# Fitting a nanobody to the ribosomal silencing factor RsfS

RsfS is a bacterial protein that damps translation by keeping the two ribosomal subunits apart. The target here is RsfS from Spirochaetota, and the site spans strands, loops and helices where aromatic and aliphatic side chains lie beside polar and charged ones. All structures and effects on binding described below come from computer prediction, and none from measurement at the bench.

Target sequence: MSDAGTKQLVAEIARFITDHKGKDPVVIDVSEQAGWTDFFVVATVMSLGHLKGITRELWSFLKERNVEVFNRHKGVAGDGWELIDCGSIIIHLMSEELRDFYALEKLWHKGEKVDFLKVALEDKEPLV

Starting nanobody: EVQLVESGGGLVQAGGSLRLSCVASGITISNVIMAWYRQPPGNERDWVATILADFTFYADSVKGRFTVSRDNAKNTLYLQMNSLEPEDTATYYCWDNLNNIWGQGTLVTVSS

Modelled complex:
């Protein structure tokens, strides 16, 4: 089970994406199936320009919170998909077409969707 | 019926290399999440590497030494293991996320 600090952070990320016009963000707790991460965040972007803009803003958001972004991955899934690896959180910003094709939120047999709006009202760990 | 068959394991000296293969049948691997896990003798199964579309992810203990890849035409997942260490000794399993199916495993023994 993922810890409360990570669950709080993933909720903040999902809200940030919503605030920057990312569509239909979904947070999936994959910690019981995946050995390599705890959460997927999946959201739809409307254009390559939107993708690039949201990605740039998200990098700044993560930097301000001292969240490490890893370069554990190699390759790019093509235009319209940006992956940001925060270790226990993997962020996927995808065009509608790619999101529909890969259907990441449907690949996790034991994954649970997280009501990220509710998580922010429950607990917060002090940020350092 | 989905089946995954690993091969390529064996005995190798420390510093050596092996390439593991996982041939899939009953599923097309190009659009699913596939992974390698390993189970050291007397221990729990540990994650090694994941491939998702063209993205690959690695456990810290193997980063820089192991490479996961796939050949969609052969419906085969690979794990290239370089600079092997005795701590890499384990039975290696491939895993299909969509169906939660595991292969039978292939044993890798790394001697000092």
């Amino acid at each position: 089970m993922s810890d409360a600090g990570t669950k709080q952070l993933v909720a903040e990320i999902a809200r940030f994406i919503t605030d920057h016009k990312g569509k239909d963000p979904v947070v999936i707790d994959v910690s019981e199936q995946a050995g390599w991460t705890d959460f997927f965040v999946v959201a739809t972007v409307m254009s390559l320009g939107h993708l690039k803009g949201i990605t740039r803003e998200l990098w700044s958001f993560l930097k301000e919170r001292n969240v490490e972004v890893f370069n554990r991955h190699k390759g790019v899934a093509g235009d319209g998909w940006e992956l940001i690896d925060c270790g226990s959180i993997i962020i996927h910003l995808m065009s509608e077409e790619l999101r529909d094709f890969y259907a990441l939120e449907k690949l996790w047999h034991k994954g649970e969707k997280v009501d990220f709006l509710k998580v922010a009202l429950e607990d917060k760990e002090p940020l350092v | 019926e989905v089946q995954l068959v690993e091969s390529g394991g064996g005995l190798v000296q420390a510093g050596g290399s092996l390439r593991l293969s996982c041939v899939a049948s009953g599923i097309t691997i190009s659009n699913v999440i596939m992974a390698w896990y390993r189970q050291p003798p007397g221990n729990e199964r540990d994650w090694v590497a994941t491939i998702l579309a063209d993205f690959t992810f690695y456990a810290d203990s193997v980063k820089g030494r192991f490479t996961v890849s796939r050949d969609n035409a052969k419906n085969t997942l690979y794990l290239q293991m370089n600079s092997l260490e005795p701590e890499d000794t384990a039975t290696y399993y491939c895993w299909d996320n969509l169906n939660n199916i595991w292969g039978q495993g292939t044993l890798v023994t790394v001697s000092s």

Residues are numbered sequentially along each chain, without an antibody scheme. At the outset, the binder's CDR2 loop supplies much of the interface: Leu52, Ala53 and Phe55 gather around target Trp81, while Thr50 and Phe57 meet target Trp36. CDR1 and CDR3 face the target stretch from Phe101 to His109. Each variant is built on, and compared with, the baseline, meaning the best design so far.

## CDR2 and the surface between target Trp36 and Trp81

The variant p.Leu52Ile + p.Phe57Glu + p.Tyr58Asp is predicted to bind more weakly. In the baseline, binder Leu52 rests on target Trp81, Phe57 lies against target Trp36, His73 and Leu83, and Tyr58 grazes target Arg72. The variant cannot be placed reliably, so its contacts are unknown. Adding acidic side chains near target Asp85 may cause repulsion.

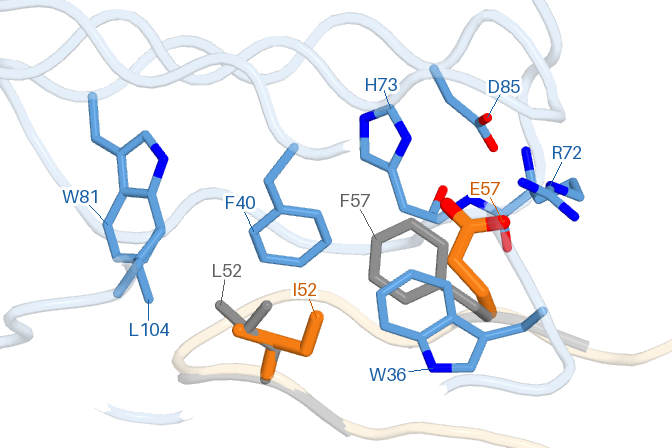
Replacements p.Phe57Glu + p.Leu52Ile laid onto the baseline pose, with old side chains gray, new ones orange, and target residues including Trp36, Trp81 and Asp85 blue. Throughout, dashed lines are the polar contacts of just the one model drawn; the description keeps to bonds found in a majority of the models.

Combining p.Phe55His + p.Thr56Ile + p.Leu98Lys is predicted to be harmful. Binder Phe55 normally nestles among target His73, Gly75, Val76, Ala77, Trp81 and Leu83. Binder Thr56 makes only glancing contact, and Leu98 in CDR3 has a backbone hydrogen bond to target His109. No dependable pose emerges, but the more polar histidine plausibly suits the phenylalanine's surroundings less well.

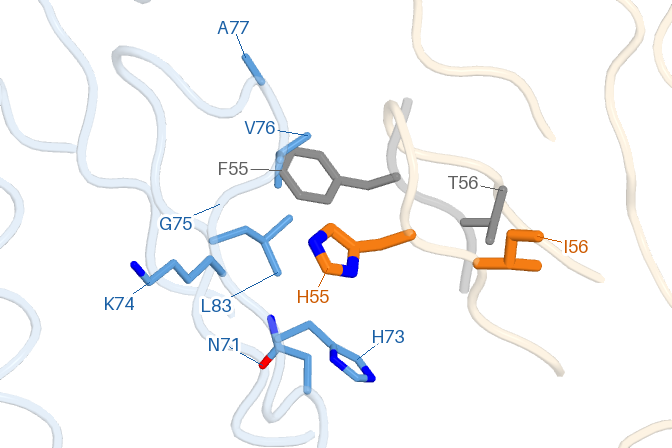
Replacements p.Phe55His + p.Thr56Ile beside target His73, Val76 and Leu83.

Weaker binding is also predicted for p.Ala53Leu + p.Phe55Val + p.Phe57Asn. This variant removes both CDR2 phenylalanine rings from target Leu83 and enlarges the alanine that sits against target Trp81 and Tyr102. Its position on the target is uncertain, and either lost aromatic surface or crowding could be responsible.

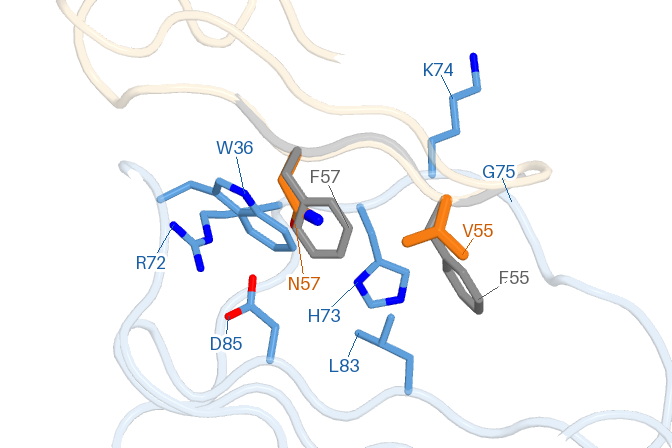
Replacements p.Phe55Val + p.Phe57Asn laid onto the baseline pose near target Trp36, His73 and Leu83.

The variant p.Leu52Ile + p.Phe57Lys is predicted to bind more tightly and becomes the baseline. Binder Ile52 keeps the contact with target Trp81. Lys57 gives up target His73 and Leu83 but stays against Trp36 and forms a salt bridge with Asp85. Lysine seems well matched here, offering a hydrocarbon stem to the ring and a positive tip to the acid.

Nearby, binder Asp54 gains contact with target Val76 and a hydrogen bond to the Ala77 backbone, while binder Phe55 trades target His73, Ala77 and Trp81 for Asp85. Since Ile52 also appears in the first variant, Lys57 is the likelier source of the gain, although neither replacement is tested alone.

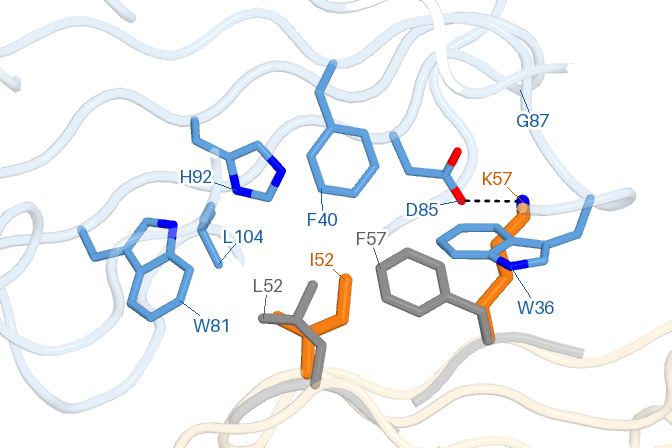
Replacements p.Phe57Lys + p.Leu52Ile with target Trp36, Trp81 and Asp85.

## The CDR2 turn and the CDR3 edge

The pair p.Asp54Ile + p.Leu98His is predicted to be very harmful. Binder Asp54 hydrogen-bonds to the backbone of target Ala77, and binder Leu98 now leans on target Leu107. The variant has no trustworthy pose. It puts a hydrophobic side chain at a polar contact and a polar one at a hydrophobic contact, and either mismatch may matter.

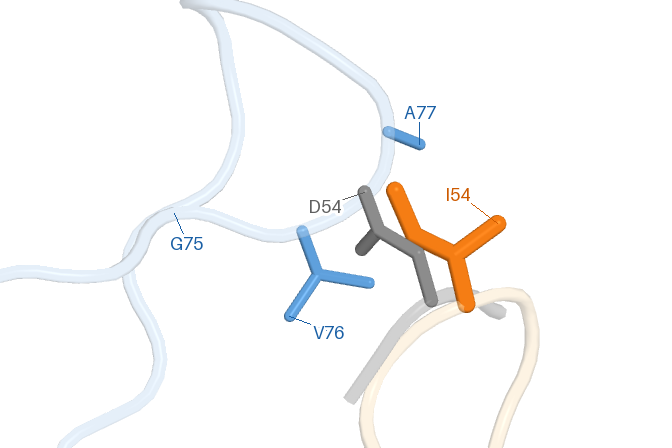
Replacement p.Asp54Ile beside target Gly75, Val76 and Ala77.

On its own, p.Asn99Asp is predicted to be helpful, and it is carried forward. Asn99, in the binder's CDR3, has no stable partner, and the aspartate only brushes target His109. Meanwhile binder Asp54 loses its contact with target Val76. These contacts do not explain the improvement.

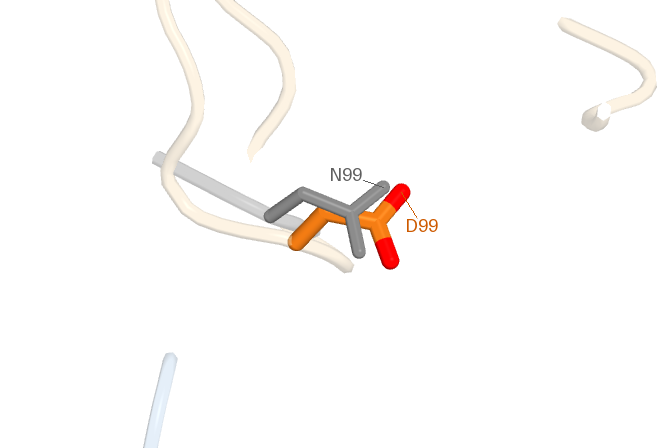
Replacement p.Asn99Asp, with no target residue near enough to draw.

With p.Asp54Arg + p.Phe55Tyr, the nanobody is predicted to bind more weakly. Arg54 exchanges the hydrogen bond to target Ala77 for a salt bridge with target Asp79. Tyr55 keeps the phenylalanine's contacts with target Asn71, Leu83 and Asp85 and adds a hydrogen bond to Asp85. The contacts look favorable and leave the loss unexplained, though new polar bonds do not always repay the cost of shedding water.

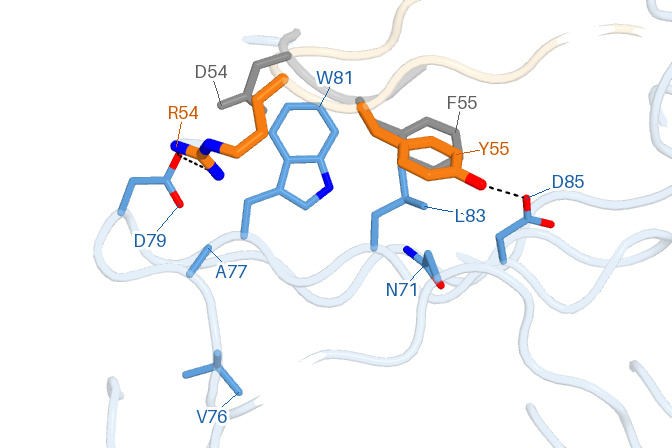
Replacements p.Phe55Tyr + p.Asp54Arg with target Asp79, Leu83 and Asp85.

At the same positions, p.Asp54Thr + p.Phe55Ile is predicted to weaken binding greatly. The modelled complex is too uncertain to reveal new contacts. Both incoming residues branch close to the backbone, which may strain the turn beside target Ala77, and isoleucine lacks the flat face that phenylalanine offers target Leu83.

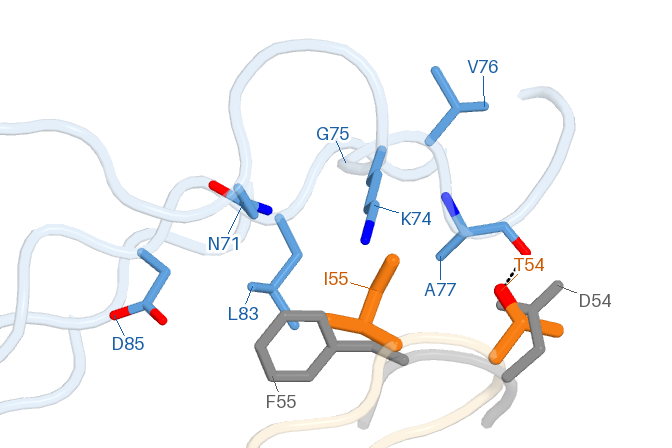
Replacements p.Phe55Ile + p.Asp54Thr near target Asn71, Ala77 and Leu83.

## Around the target's aromatic rings

Much weaker binding is predicted for p.Asn31Phe + p.Ala53Asp. Binder Asn31, in CDR1, touches target Phe101 and Tyr102 and hydrogen-bonds to the Phe101 backbone, while binder Ala53 tucks against target Trp81 and Tyr102. With no reliable pose, the explanation is an inference: a phenyl ring cannot supply that hydrogen bond, and aspartate brings a charge into a snug aromatic setting.

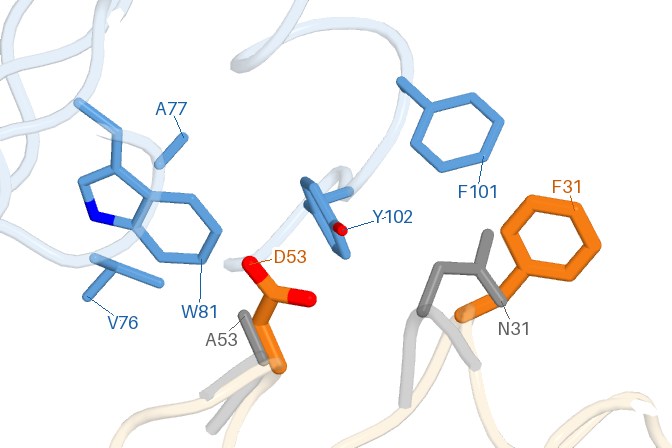
Replacements p.Ala53Asp + p.Asn31Phe with target Trp81, Phe101 and Tyr102.

The single replacement p.Thr50Glu is predicted to be very harmful. In the baseline, binder Thr50 both touches target Trp36 and hydrogen-bonds to it. The glutamate variant finds no convincing placement, suggesting that a longer, charged side chain fits poorly beside this ring.

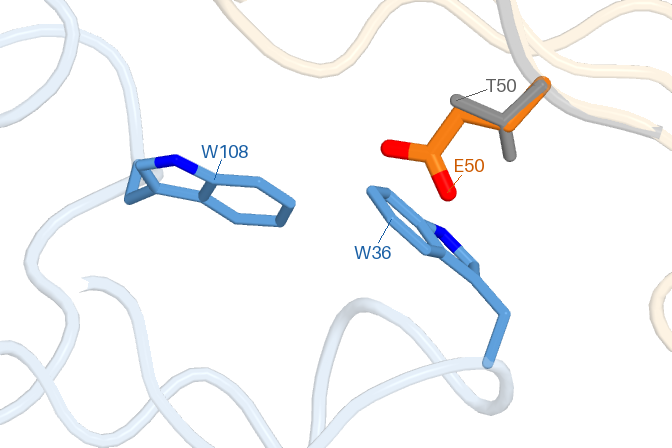
Replacement p.Thr50Glu laid onto the baseline pose near target Trp36 and Trp108.

Made alone, p.Phe55Lys is predicted to weaken binding sharply. Lys55 retains target Leu83 and reaches Trp81, but loses Asn71 and Asp85. Although binder Lys57 picks up target Ile90, the hydrogen bonds from binder Asn31 to target Phe101 and from binder Thr50 to target Trp36 disappear. The phenyl ring therefore seems to help seat the wider interface.

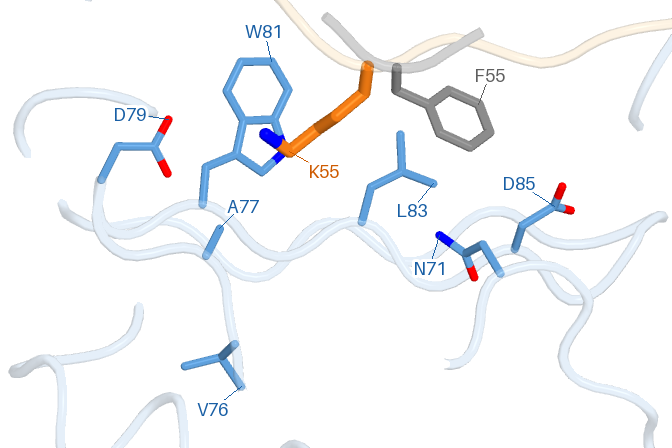
Replacement p.Phe55Lys among target Asn71, Trp81, Leu83 and Asp85.

## CDR3 and the flanks of CDR2

The variant p.Thr50Ser + p.Asn97Asp + p.Asn100Ser is predicted to bind far more weakly. Its pose is unresolved. Ser50 removes a methyl group beside target Trp36, and Asp97 replaces an amide that can donate a hydrogen bond where the baseline bonds to the backbone of target Leu107. Binder Asn100 has no lasting contact, making the other two replacements the likelier causes.

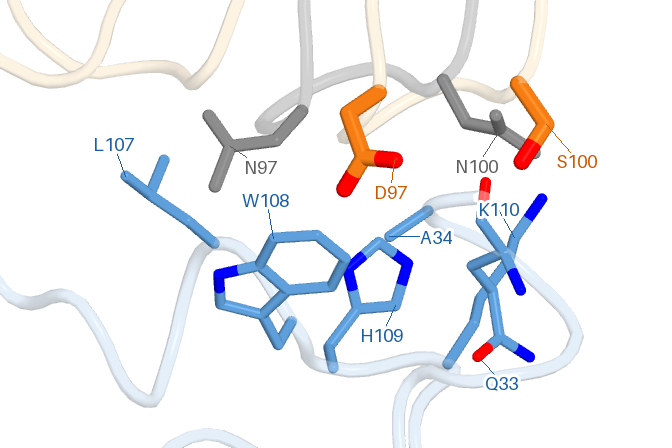
Replacements p.Asn97Asp + p.Asn100Ser near target Gln33, Leu107 and Lys110.

Together, p.Phe55Asn + p.Asn100Trp are predicted to be harmful. Trp100 makes new contacts with target Gln33, Leu107 and Lys110, but Asn55 leaves target Leu83 and merely skims Phe70, Asn71 and Asp85. The whole nanobody shifts: its Ile33 moves from target Phe40 to Trp36 and Leu83, its Tyr37 hydrogen-bonds to target Trp36, and its Asn31 loses target Phe101. The new contacts apparently fail to make up for the old.

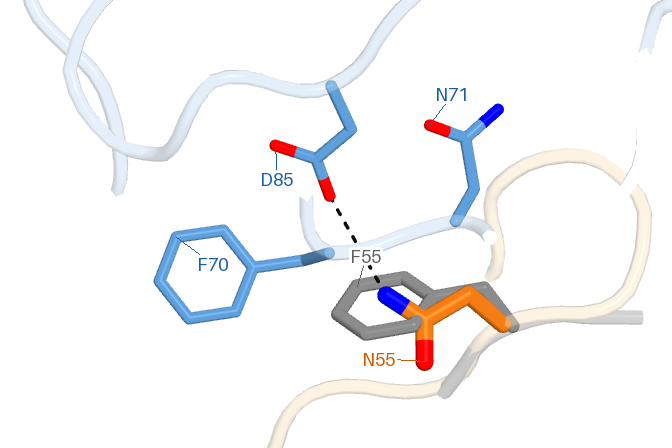
Replacement p.Phe55Asn near target Phe70, Asn71 and Asp85, with the old binder laid onto the new pose.

## The strand face at target Trp81 and Leu83

For p.Ile52Met + p.Ala53Leu + p.Asp54Trp, the prediction is much weaker binding. Baseline Ile52 covers target Trp81 and Leu83, Ala53 adjoins target Trp81 and Tyr102, and Asp54 bonds to the target Ala77 backbone. The variant cannot be positioned with confidence, perhaps because three longer side chains overfill this region.

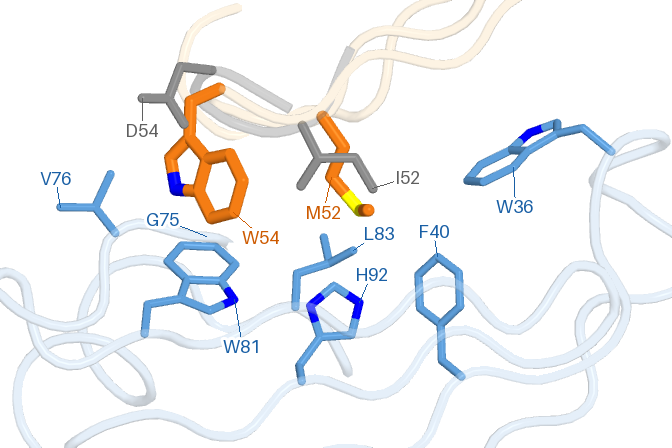
Replacements p.Ile52Met + p.Asp54Trp with target Val76, Trp81 and Leu83.

The combination p.Ser30Gly + p.Ile52Val + p.Ala53Ile is predicted to be strongly harmful. Binder Ser30 only grazes target Tyr102, though glycine could loosen CDR1. The other replacements shorten one side chain over target Trp81 and enlarge its neighbor, which may spoil the fit. No clear pose is available to distinguish these possibilities.

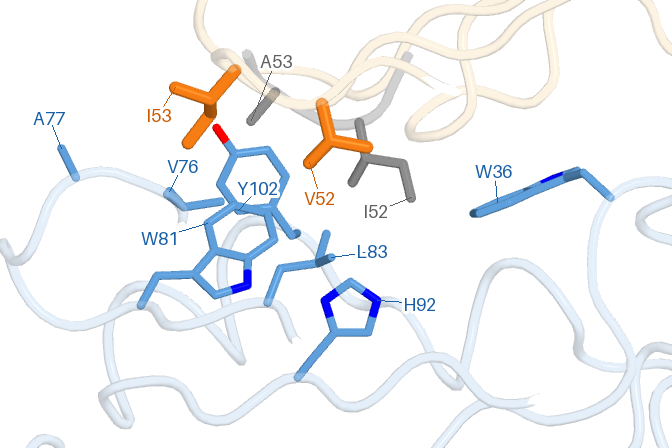
Replacements p.Ile52Val + p.Ala53Ile near target Trp81, Leu83 and Tyr102.

A large loss of binding is predicted for p.Ile52Val + p.Leu98Phe + p.Asn100Ser, whose placement is also uncertain. Valine offers target Trp81 and Leu83 less surface than isoleucine, and phenylalanine may be too bulky where binder Leu98 meets target Leu107. Both Val52 variants fare badly, but neither isolates that replacement.

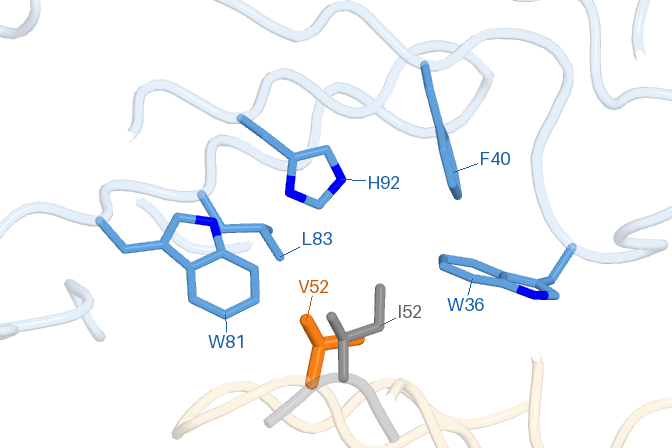
Replacement p.Ile52Val with target Trp36, Phe40, Trp81 and Leu83.

## Where the three loops meet the target backbone

The variant p.Asn31Arg + p.Asp54Asn + p.Asn97Met is predicted to bind more tightly and becomes the baseline. Arg31 preserves the hydrogen bond to the backbone of target Phe101 while losing Tyr102. Asn54 moves the turn's hydrogen bonding from target Ala77 to Val76, including a bond between the two backbones. Met97 gives up the hydrogen bond to target Leu107 but still touches it, and also reaches target Val30, Ala34 and Trp36. A flexible, nonpolar side chain plausibly suits this hydrophobic patch.

Elsewhere, binder Ala53 trades target Tyr102 for Val76, binder Trp95 gains target Gln33 and Ala34, and binder Ile33 and Trp95 both leave target Trp108. The improvement belongs to the three replacements jointly.

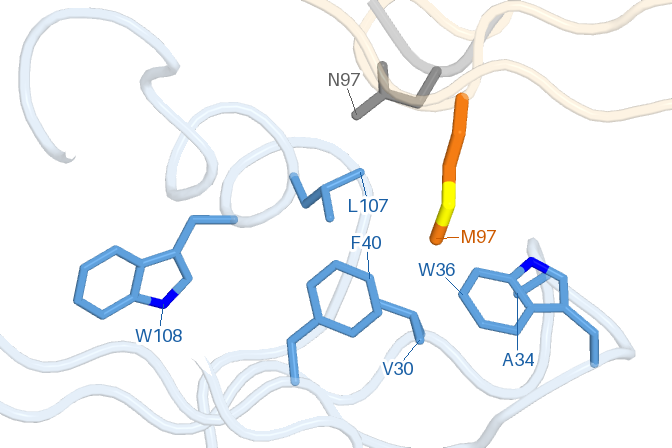
Replacement p.Asn97Met among target Val30, Ala34, Trp36 and Leu107.

## The interface as a whole

The best design carries p.Asn31Arg + p.Leu52Ile + p.Asp54Asn + p.Phe57Lys + p.Asn97Met + p.Asn99Asp. It is predicted to bind far more tightly than the starting nanobody, and its interface is modelled with confidence. In this complex, binder Asp99 forms a salt bridge with target Lys106, a contact not seen when that replacement is introduced.

Final nanobody: EVQLVESGGGLVQAGGSLRLSCVASGITISRVIMAWYRQPPGNERDWVATIIANFTKYADSVKGRFTVSRDNAKNTLYLQMNSLEPEDTATYYCWDMLDNIWGQGTLVTVSS

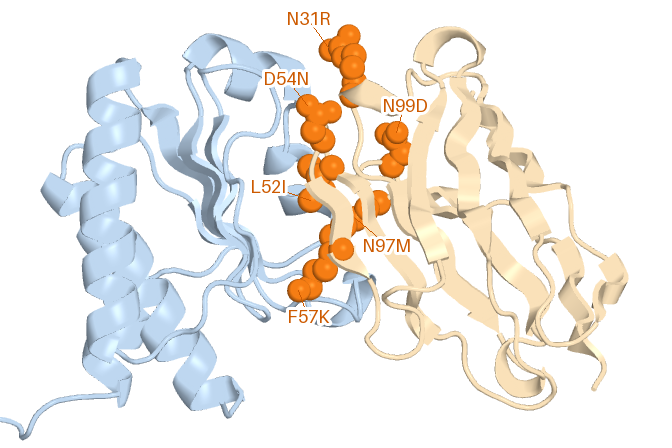
The whole final complex, with the target pale blue, the binder pale orange, and side chains that differ from the start as orange spheres.

The predictions favor a closely fitted, largely hydrophobic center. On the binder, this means Trp47 and a compact Thr50 against target Trp36, an aliphatic Ile52 and a small Ala53 over target Trp81, and Phe55 against target Leu83. In CDR3, nonpolar Met97 and Leu98 meet target Leu107. Around that center, the predictions favor hydrogen bonds from binder positions 31 and 54 to the target backbone, a positive side chain at 57 facing target Asp85, and a negative one at 99 near target Lys106.

The clearest things to avoid are glutamate at binder position 50 and lysine at 55, each predicted to be very harmful alone. With less certainty, because the replacements come in groups, the predictions also disfavor the other substitutes tried for Phe55, larger residues at 53, valine or methionine at 52, hydrophobic residues at 54, and an acid at 57.